Interviewer: How does a nanobody grip a site made mostly of loops, where greasy side chains sit beside charges of both signs? The target is a PRC-barrel domain-containing protein from Bacillaceae.

Target sequence: MRTFSLLKGLPVYSHDGKQLGNVVDLLVQEDGKVASIVVEGKRLFQRDTFIPIESVLSFDNDGITISSSTTKYSTRQEKNTHYLNTHHSLAKKFVKSENGEVLGILEDVFFQEELGTIEGYKITDGFFSDISDGKKVIKSNDFTVNKDTIIFKAKRK

Starting nanobody: QVQLVESGGGLVQAGDSLTLSCAASGRGFIIKEMGWFRQHPGKEREFVASIDWKSGSTYYADSVKGRFTISRDDVKNMVYLQMNSLKPEDTAVYYCAARAYVEDPDGGGDDVYWGQGTQVTVSS

The predicted pose of the binder on its target:
């Protein structure tokens, strides 16, 4: 199982071995599915690109390999997706249950061996205690988001 | 949309110094990097210098290293190019550029914005 923190910054290679850039973010849907990988290119003033998760052939500790397409990838965020790490990201938002209980702050996410779906959400109280002892993992499929808050449906791990 | 406005261009003599300024304005944008390009008469636009907005890391074309310095004011969304030891070869229209994220109801993304350009002329 791999976290986004370990994924961030990894090189992204095309099928033919050319480095396209590095991972800077993921776009995720409100059901926990990953829509795309956000890649920062190697050139100055290169727009970030969105590579559909279906294009990922493999990933490991040394990088991500995508299908051999040389087709131009999208530079626009897909509708009904959320950035995990940048912009108005899910990371660092307050996490609440449907009942209004504040559970903490989203710190990271866990994936299965493949990058298709978020397996769990790592939550910390972040404000005053030892973070290593205060962490929770929420396994949830569905959430909603407002400006500063993520609201998970009622099933706790 | 992001609007970029350059200032500070002009006519100077070889060896002189000049400072260009560029201000970014608009609503709902986040600057990722800003910099300067230049276009000599009859040539394609070429890179001069840039600064990464979050880290402050700077990059320069070889032809200007040691003579030009890029800096920023991240509160005012301004970028500056200090040009020292100017040469006649530095004569060009200088364009401010910004890569910025702009939120859009149909989904956001990065885009690259350009100023209108300011003329720098260095006489021998």
């Amino acid at each position: 199982m791999r976290t986004f923190s370990l994924l961030k910054g990894l090189p992204v290679y095309s099928h033919d071995g050319k480095q396209l850039g590095n991972v800077v973010d993921l776009l995720v849907q409100e059901d926990g599915k990953v829509a795309s990988i956000v890649v920062e290119g190697k050139r100055l003033f290169q727009r970030d690109t969105f590579i559909p998760i279906e294009s990922v052939l493999s990933f490991d500790n040394d990088g991500i390999t995508i299908s051999s397409s040389t087709t131009k990838y999208s530079t626009r965020q897909e509708k009904n997706t959320h950035y995990l790490n940048t912009h108005h990201s899910l990371a660092k938002k307050f996490v609440k249950s449907e009942n209004g209980e504040v559970l903490g702050i989203l710190e990271d996410v866990f994936f299965q061996e493949e990058l298709g779906t978020i397996e769990g959400y790592k939550i910390t109280d972040g404000f005053f205690s030892d973070i290593s002892d205060g962490k929770k993992v929420i396994k949830s499929n569905d959430f909603t988001v407002n400006k500063d808050t993520i609201i998970f449906k009622a099933k706790r791990k | 949309q992001v609007q970029l406005v350059e200032s500070g261009g002009g006519l100077v003599q070889a060896g002189d110094s000049l400072t260009l300024s560029c201000a970014a304005s608009g609503r709902g944008f986040i600057i990722k990097e800003m910099g300067w390009f230049r276009q000599h008469p009859g040539k394609e636009r070429e890179f001069v210098a840039s600064i990464d907005w979050k880290s402050g890391s700077t990059y320069y074309a070889d032809s200007v290293k040691g003579r030009f310095t890029i800096s920023r004011d991240d509160v005012k969304n301004m970028v500056y190019l200090q040009m020292n030891s100017l040469k006649p070869e530095d004569t060009a229209v200088y364009y401010c550029a910004a890569r910025a994220y702009v939120e859009d109801p149909d989904g956001g993304g990065d885009d690259v914005y350009w100023g209108q350009g300011t003329q720098v002329t260095v006489s021998s």

Designer: It has to cover the target's L44 and F45 while accommodating neighbouring R47 and D48, along with polar and aromatic residues from T75 to H88. Every structure and outcome here is computed, with no experimental support. Numbering is sequential along each chain, without an antibody scheme.

Interviewer: The starting nanobody is our reference. Its Y101, in CDR3, rests against the target's Y83 and H87. What does Y101G do?

Designer: That candidate is predicted to bind far more weakly, and no reliable pose emerges. Glycine removes the ring and loosens the loop, either of which could undermine the fit.

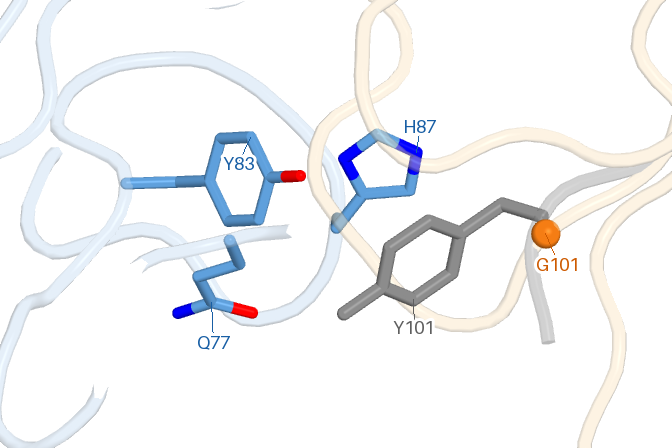
Y101G overlaid on the reference pose near target Q77, Y83 and H87, with the old side chain gray, the new residue orange and the target blue. Dashes in these pictures mark polar contacts in a single prediction; a bond that most other predictions lack is treated as absent in the text.

Interviewer: What about K32R with D110N? In CDR1, K32 forms a salt bridge with the target's D48. In CDR3, D110 lies against target R47 and D48, hydrogen-bonding to the D48 backbone despite their like charges.

Designer: The pair comes out far behind in the prediction, without a dependable pose. Both substitutions may disturb the charged network around D48, but their effects can't be separated.

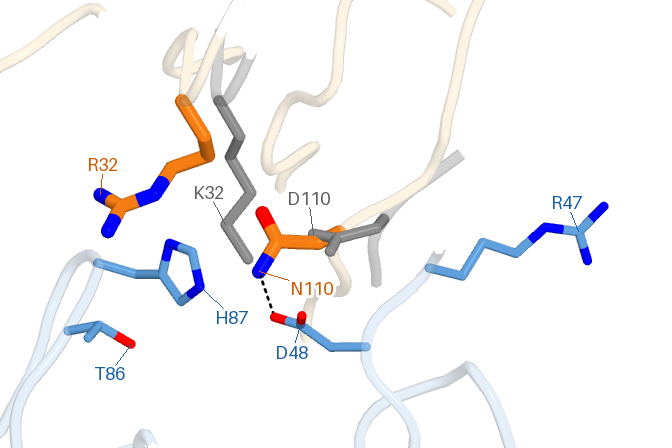
K32R and D110N beside target R47, D48, T86 and H87.

Interviewer: Suppose the tyrosine against target Y83 and H87 becomes tryptophan, Y101W?

Designer: This is predicted to bind more tightly and becomes the reference. W101 keeps both contacts, reaches the target's H88 and hydrogen-bonds to Y83. Elsewhere, binder K32 gains a hydrogen bond to H87, while binder V112 eases off target F45. The broader ring probably covers this aromatic cluster better.

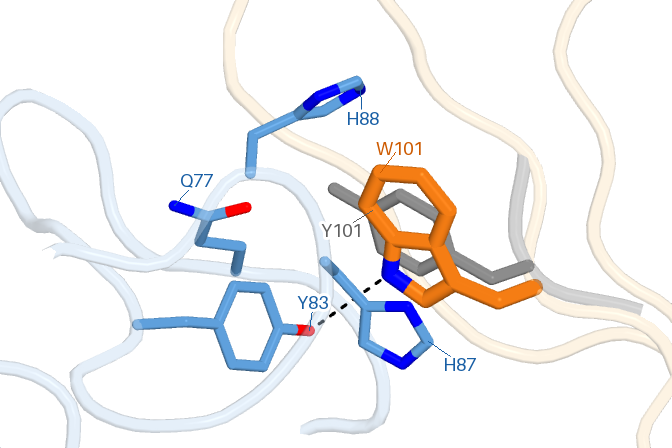
Y101W among target Q77, Y83, H87 and H88.

Interviewer: Take A97V with D111A, both in CDR3. A97 touches the target's F45, and D111 makes a salt bridge with its R47.

Designer: Together they are expected to enhance affinity, so both carry forward. V97 still meets F45, A111 only grazes R47, and K32 loses its bond to H87. Valine may fill the space beside F45 better, though neither substitution is isolated. The salt bridge appears dispensable in this combination.

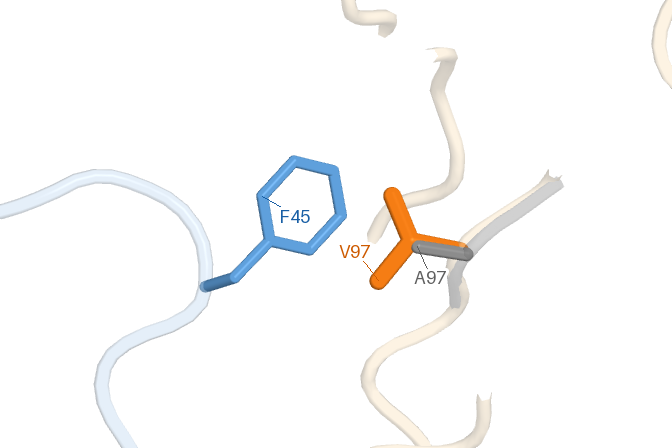
A97V next to target F45.

Interviewer: And S50G with V112M? S50 in CDR2 sits against target F45, while V112 in CDR3 just brushes F45 and R47.

Designer: Predicted binding is much weaker. G50 hardly reaches L44 or F45, but M112 settles against F45. The binder also adds contacts from E33 to L44 and F47 to F45, plus a salt bridge from D106 to target K79. Those gains leave the drop unexplained, although losing serine's support may matter.

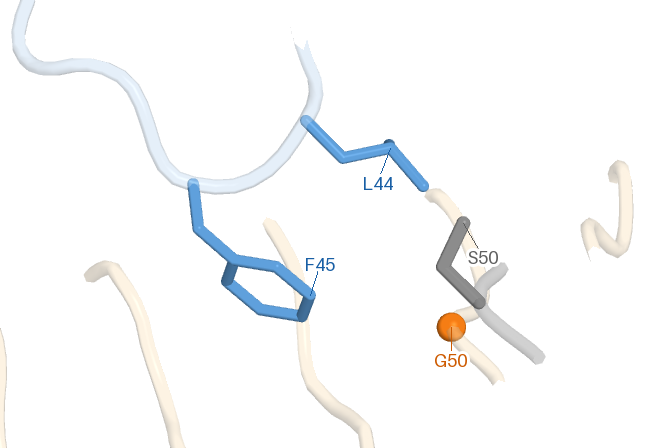
S50G near target L44 and F45.

Interviewer: How about S50R with G108M? That serine touches F45, and the backbone of G108 in CDR3 hydrogen-bonds to the target's Q77.

Designer: This candidate falls well behind the reference in the prediction. R50 contacts L44 and F45, and V112 returns to F45. However, M108 loses the Q77 bonds and merely skims target R47, T75 and R76, while D106 leaves K79. The loop may need glycine's flexibility, or arginine may suit the greasy patch poorly.

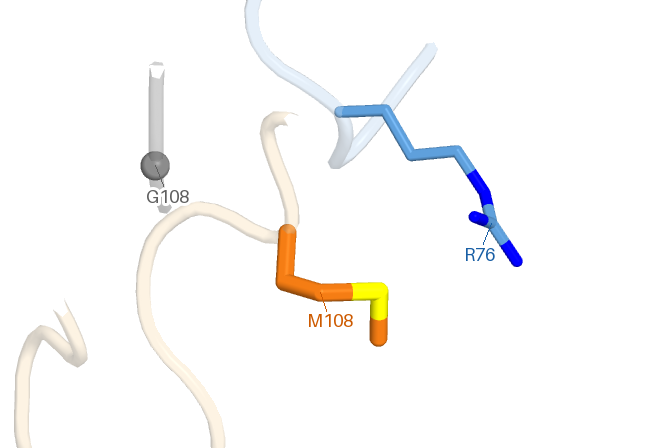
G108M near target R76, with the earlier binder overlaid on the new pose.

Interviewer: Consider G35K with G107Q. G35 in CDR1 lightly touches target F45, and G107 in CDR3 lightly touches Q77.

Designer: They are expected to reduce affinity sharply, and the model finds no convincing pose. Lysine might crowd F45 with a buried charge, or glutamine might distort the loop.

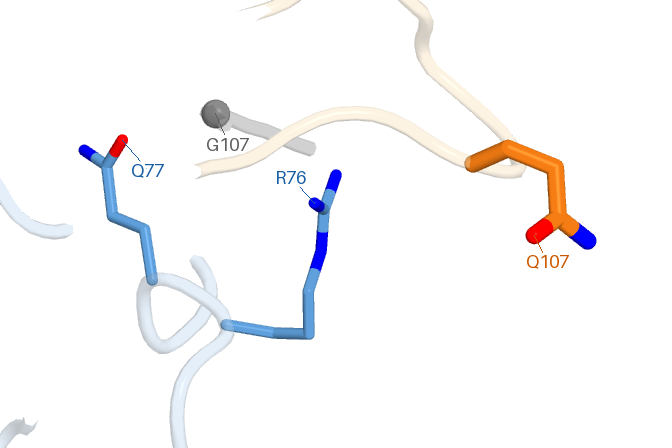
G107Q overlaid on the reference pose near target R76 and Q77.

Interviewer: V97 rests on the target's F45. What happens with V97L?

Designer: Predicted binding is about the same, so valine stays. Leucine also contacts F45, and K32 regains its hydrogen bond to H87. Either aliphatic side chain seems to fit, with no evident reward for extra bulk.

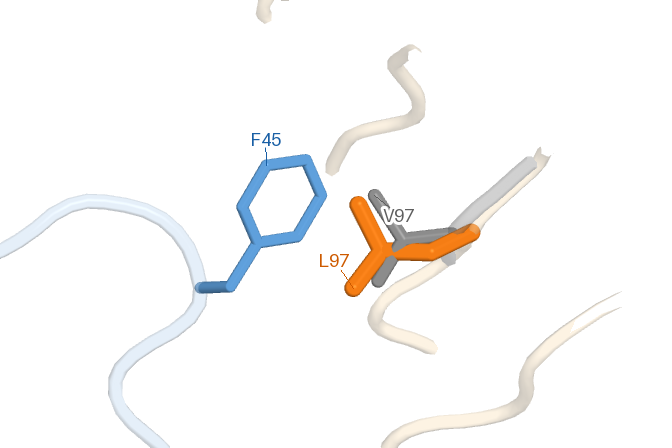
V97L beside target F45.

Interviewer: W101 lies against target Y83, H87 and H88, with a hydrogen bond to Y83. And W101E?

Designer: It comes out far behind in the prediction, with no trustworthy pose. Like glycine, glutamate lacks a ring, which suggests that aromatic surface is what this position supplies.

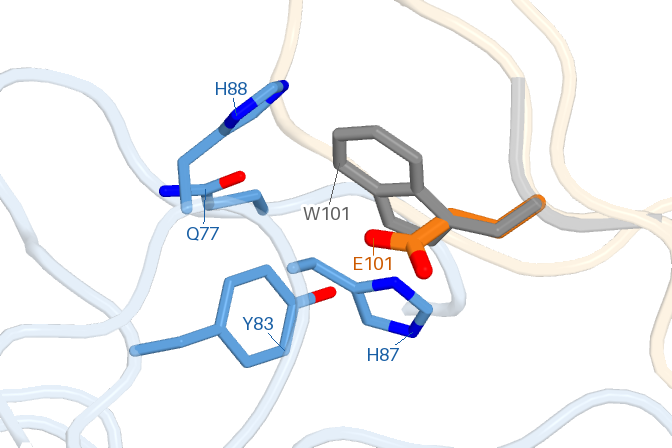
W101E overlaid on the reference pose among target Q77, Y83, H87 and H88.

Interviewer: D110 touches target R47 and D48 and bonds to the D48 backbone, putting acid near acid. How does D110Q fare?

Designer: It is predicted to bind much more weakly. Q110 keeps those contacts and adds a hydrogen bond to D48, but binder K32 loses its salt bridge to D48. The aspartate's charge may help organize the nearby basic residues, outweighing the apparent repulsion.

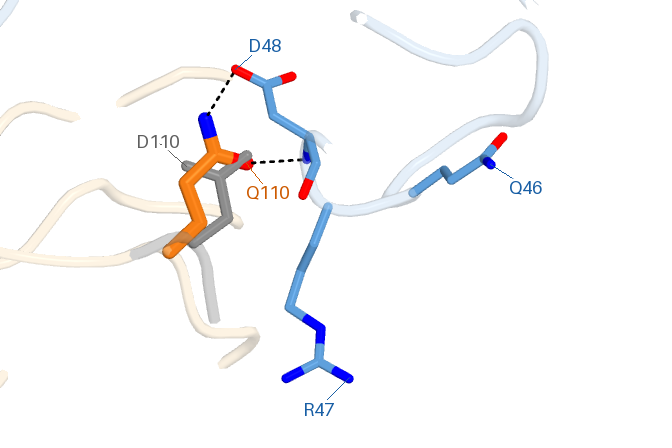
D110Q beside target Q46, R47 and D48.

Interviewer: And reversing the charge against R47 and D48, with D110R?

Designer: A large loss of affinity is expected, and the pose becomes uncertain. Arginine could in principle pair with D48, but it probably brings too much bulk and positive charge near target R47 and binder K32 and R99.

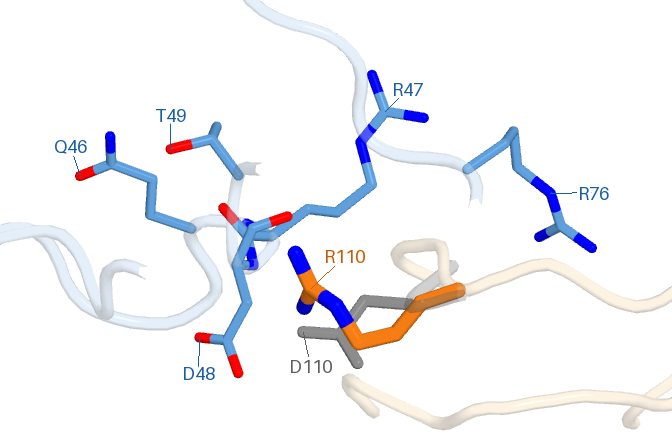
D110R overlaid on the reference pose near target Q46, R47, D48, T49 and R76.

Interviewer: R99 in CDR3 lies against target F45 and Q46, hydrogen-bonds to the Q46 backbone and salt-bridges to D48. What about R99G?

Designer: The prediction puts it far behind and offers no reliable pose. Arginine plausibly links the greasy and charged parts of this loop, using its long stem and polar tip. Glycine supplies neither.

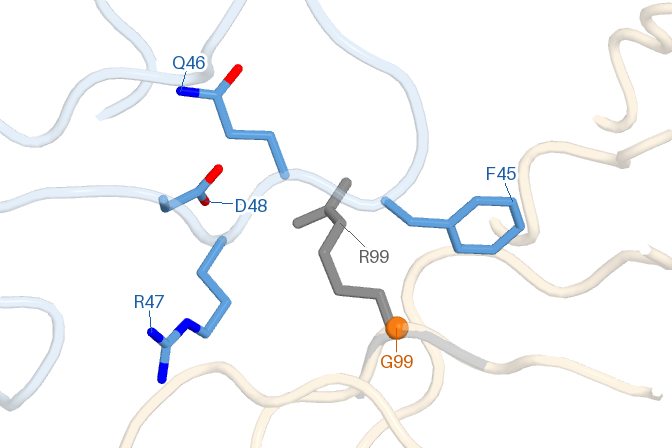
R99G overlaid on the reference pose beside target F45, Q46, R47 and D48.

Interviewer: What of E33K with G108R? E33 in CDR1 touches target F45 and hydrogen-bonds to its backbone, while G108 makes backbone bonds to Q77.

Designer: Much weaker binding is predicted, with no settled pose. Lysine can't accept a hydrogen bond as glutamate does, and arginine at 108 may strain the loop or repel target R76. Either could be responsible.

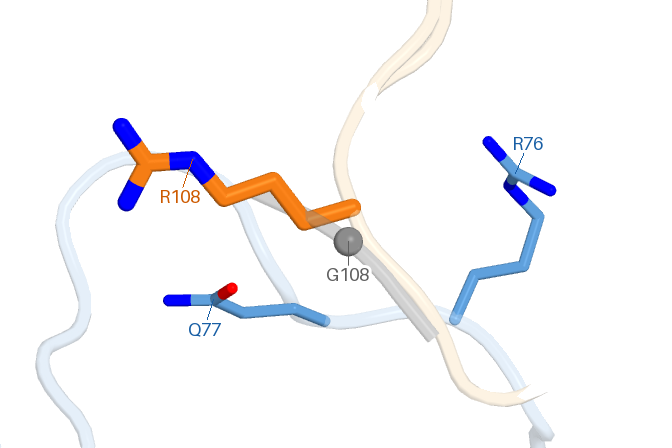
G108R near target R76 and Q77.

Interviewer: Then there is D110E, again at the aspartate that touches R47 and D48 and bonds to the D48 backbone.

Designer: This is expected to reduce affinity, though less severely than the other substitutions there. E110 retains the contacts, binder R99 and V112 pick up R47, and K32 trades its D48 salt bridge for a hydrogen bond to H87. Across these variants, both negative charge and short reach appear to matter.

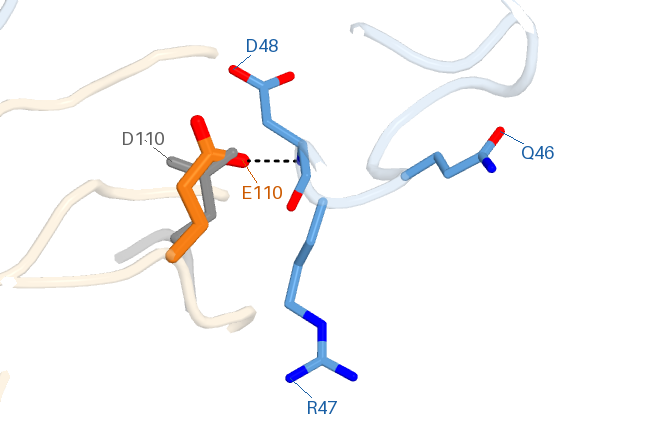
D110E beside target Q46, R47 and D48.

Interviewer: How about I30T with P105E? I30 in CDR1 grazes the target's H87, and P105 in CDR3 has no lasting target contact.

Designer: The pair comes out ahead in the prediction and becomes the reference. Neither new residue touches the target consistently, so contacts don't explain the gain. Altered loop shape or overall charge might contribute.

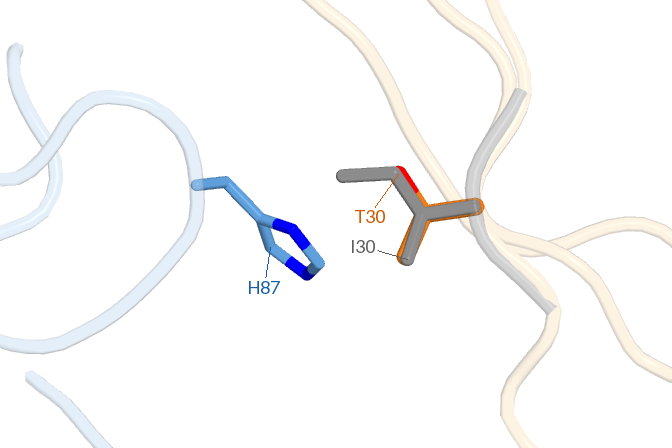
I30T near target H87.

Interviewer: Which design is best overall?

Designer: That one, carrying I30T, A97V, Y101W, P105E and D111A. It is predicted to bind far more tightly than the start, with a confidently modelled interface.

Final nanobody: QVQLVESGGGLVQAGDSLTLSCAASGRGFTIKEMGWFRQHPGKEREFVASIDWKSGSTYYADSVKGRFTISRDDVKNMVYLQMNSLKPEDTAVYYCVARAWVEDEDGGGDAVYWGQGTQVTVSS

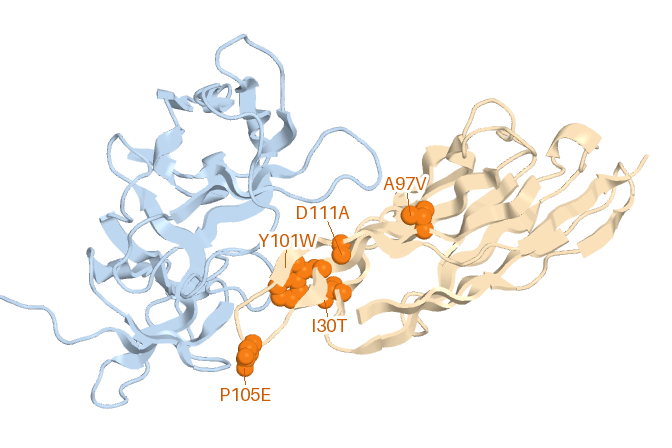
The final complex, with the target pale blue, the binder pale orange and side chains differing from the start shown as orange spheres.

Interviewer: So what does this target want from a binder?

Designer: The predictions favor enclosing its F45 with binder E33, F37, S50, R99 and valine or leucine at 97, while binder F47 covers L44. They favor a large aromatic at 101, preferably tryptophan, against target Y83, H87 and H88, with E103 also bonding to H88. Around target D48, they favor basic K32 and R99 alongside a short acid at 110.

In the final model, CDR3 also holds target R76 through a D104 salt bridge and the G107 backbone, Q77 through the G108 backbone, and K79 through contact with D106.

The predictions argue against removing the ring at 101, stripping R99, or neutralizing, reversing or lengthening D110. Replacing E33, S50 or the glycines at 35, 107 and 108 also looks risky, although that evidence comes only from paired substitutions.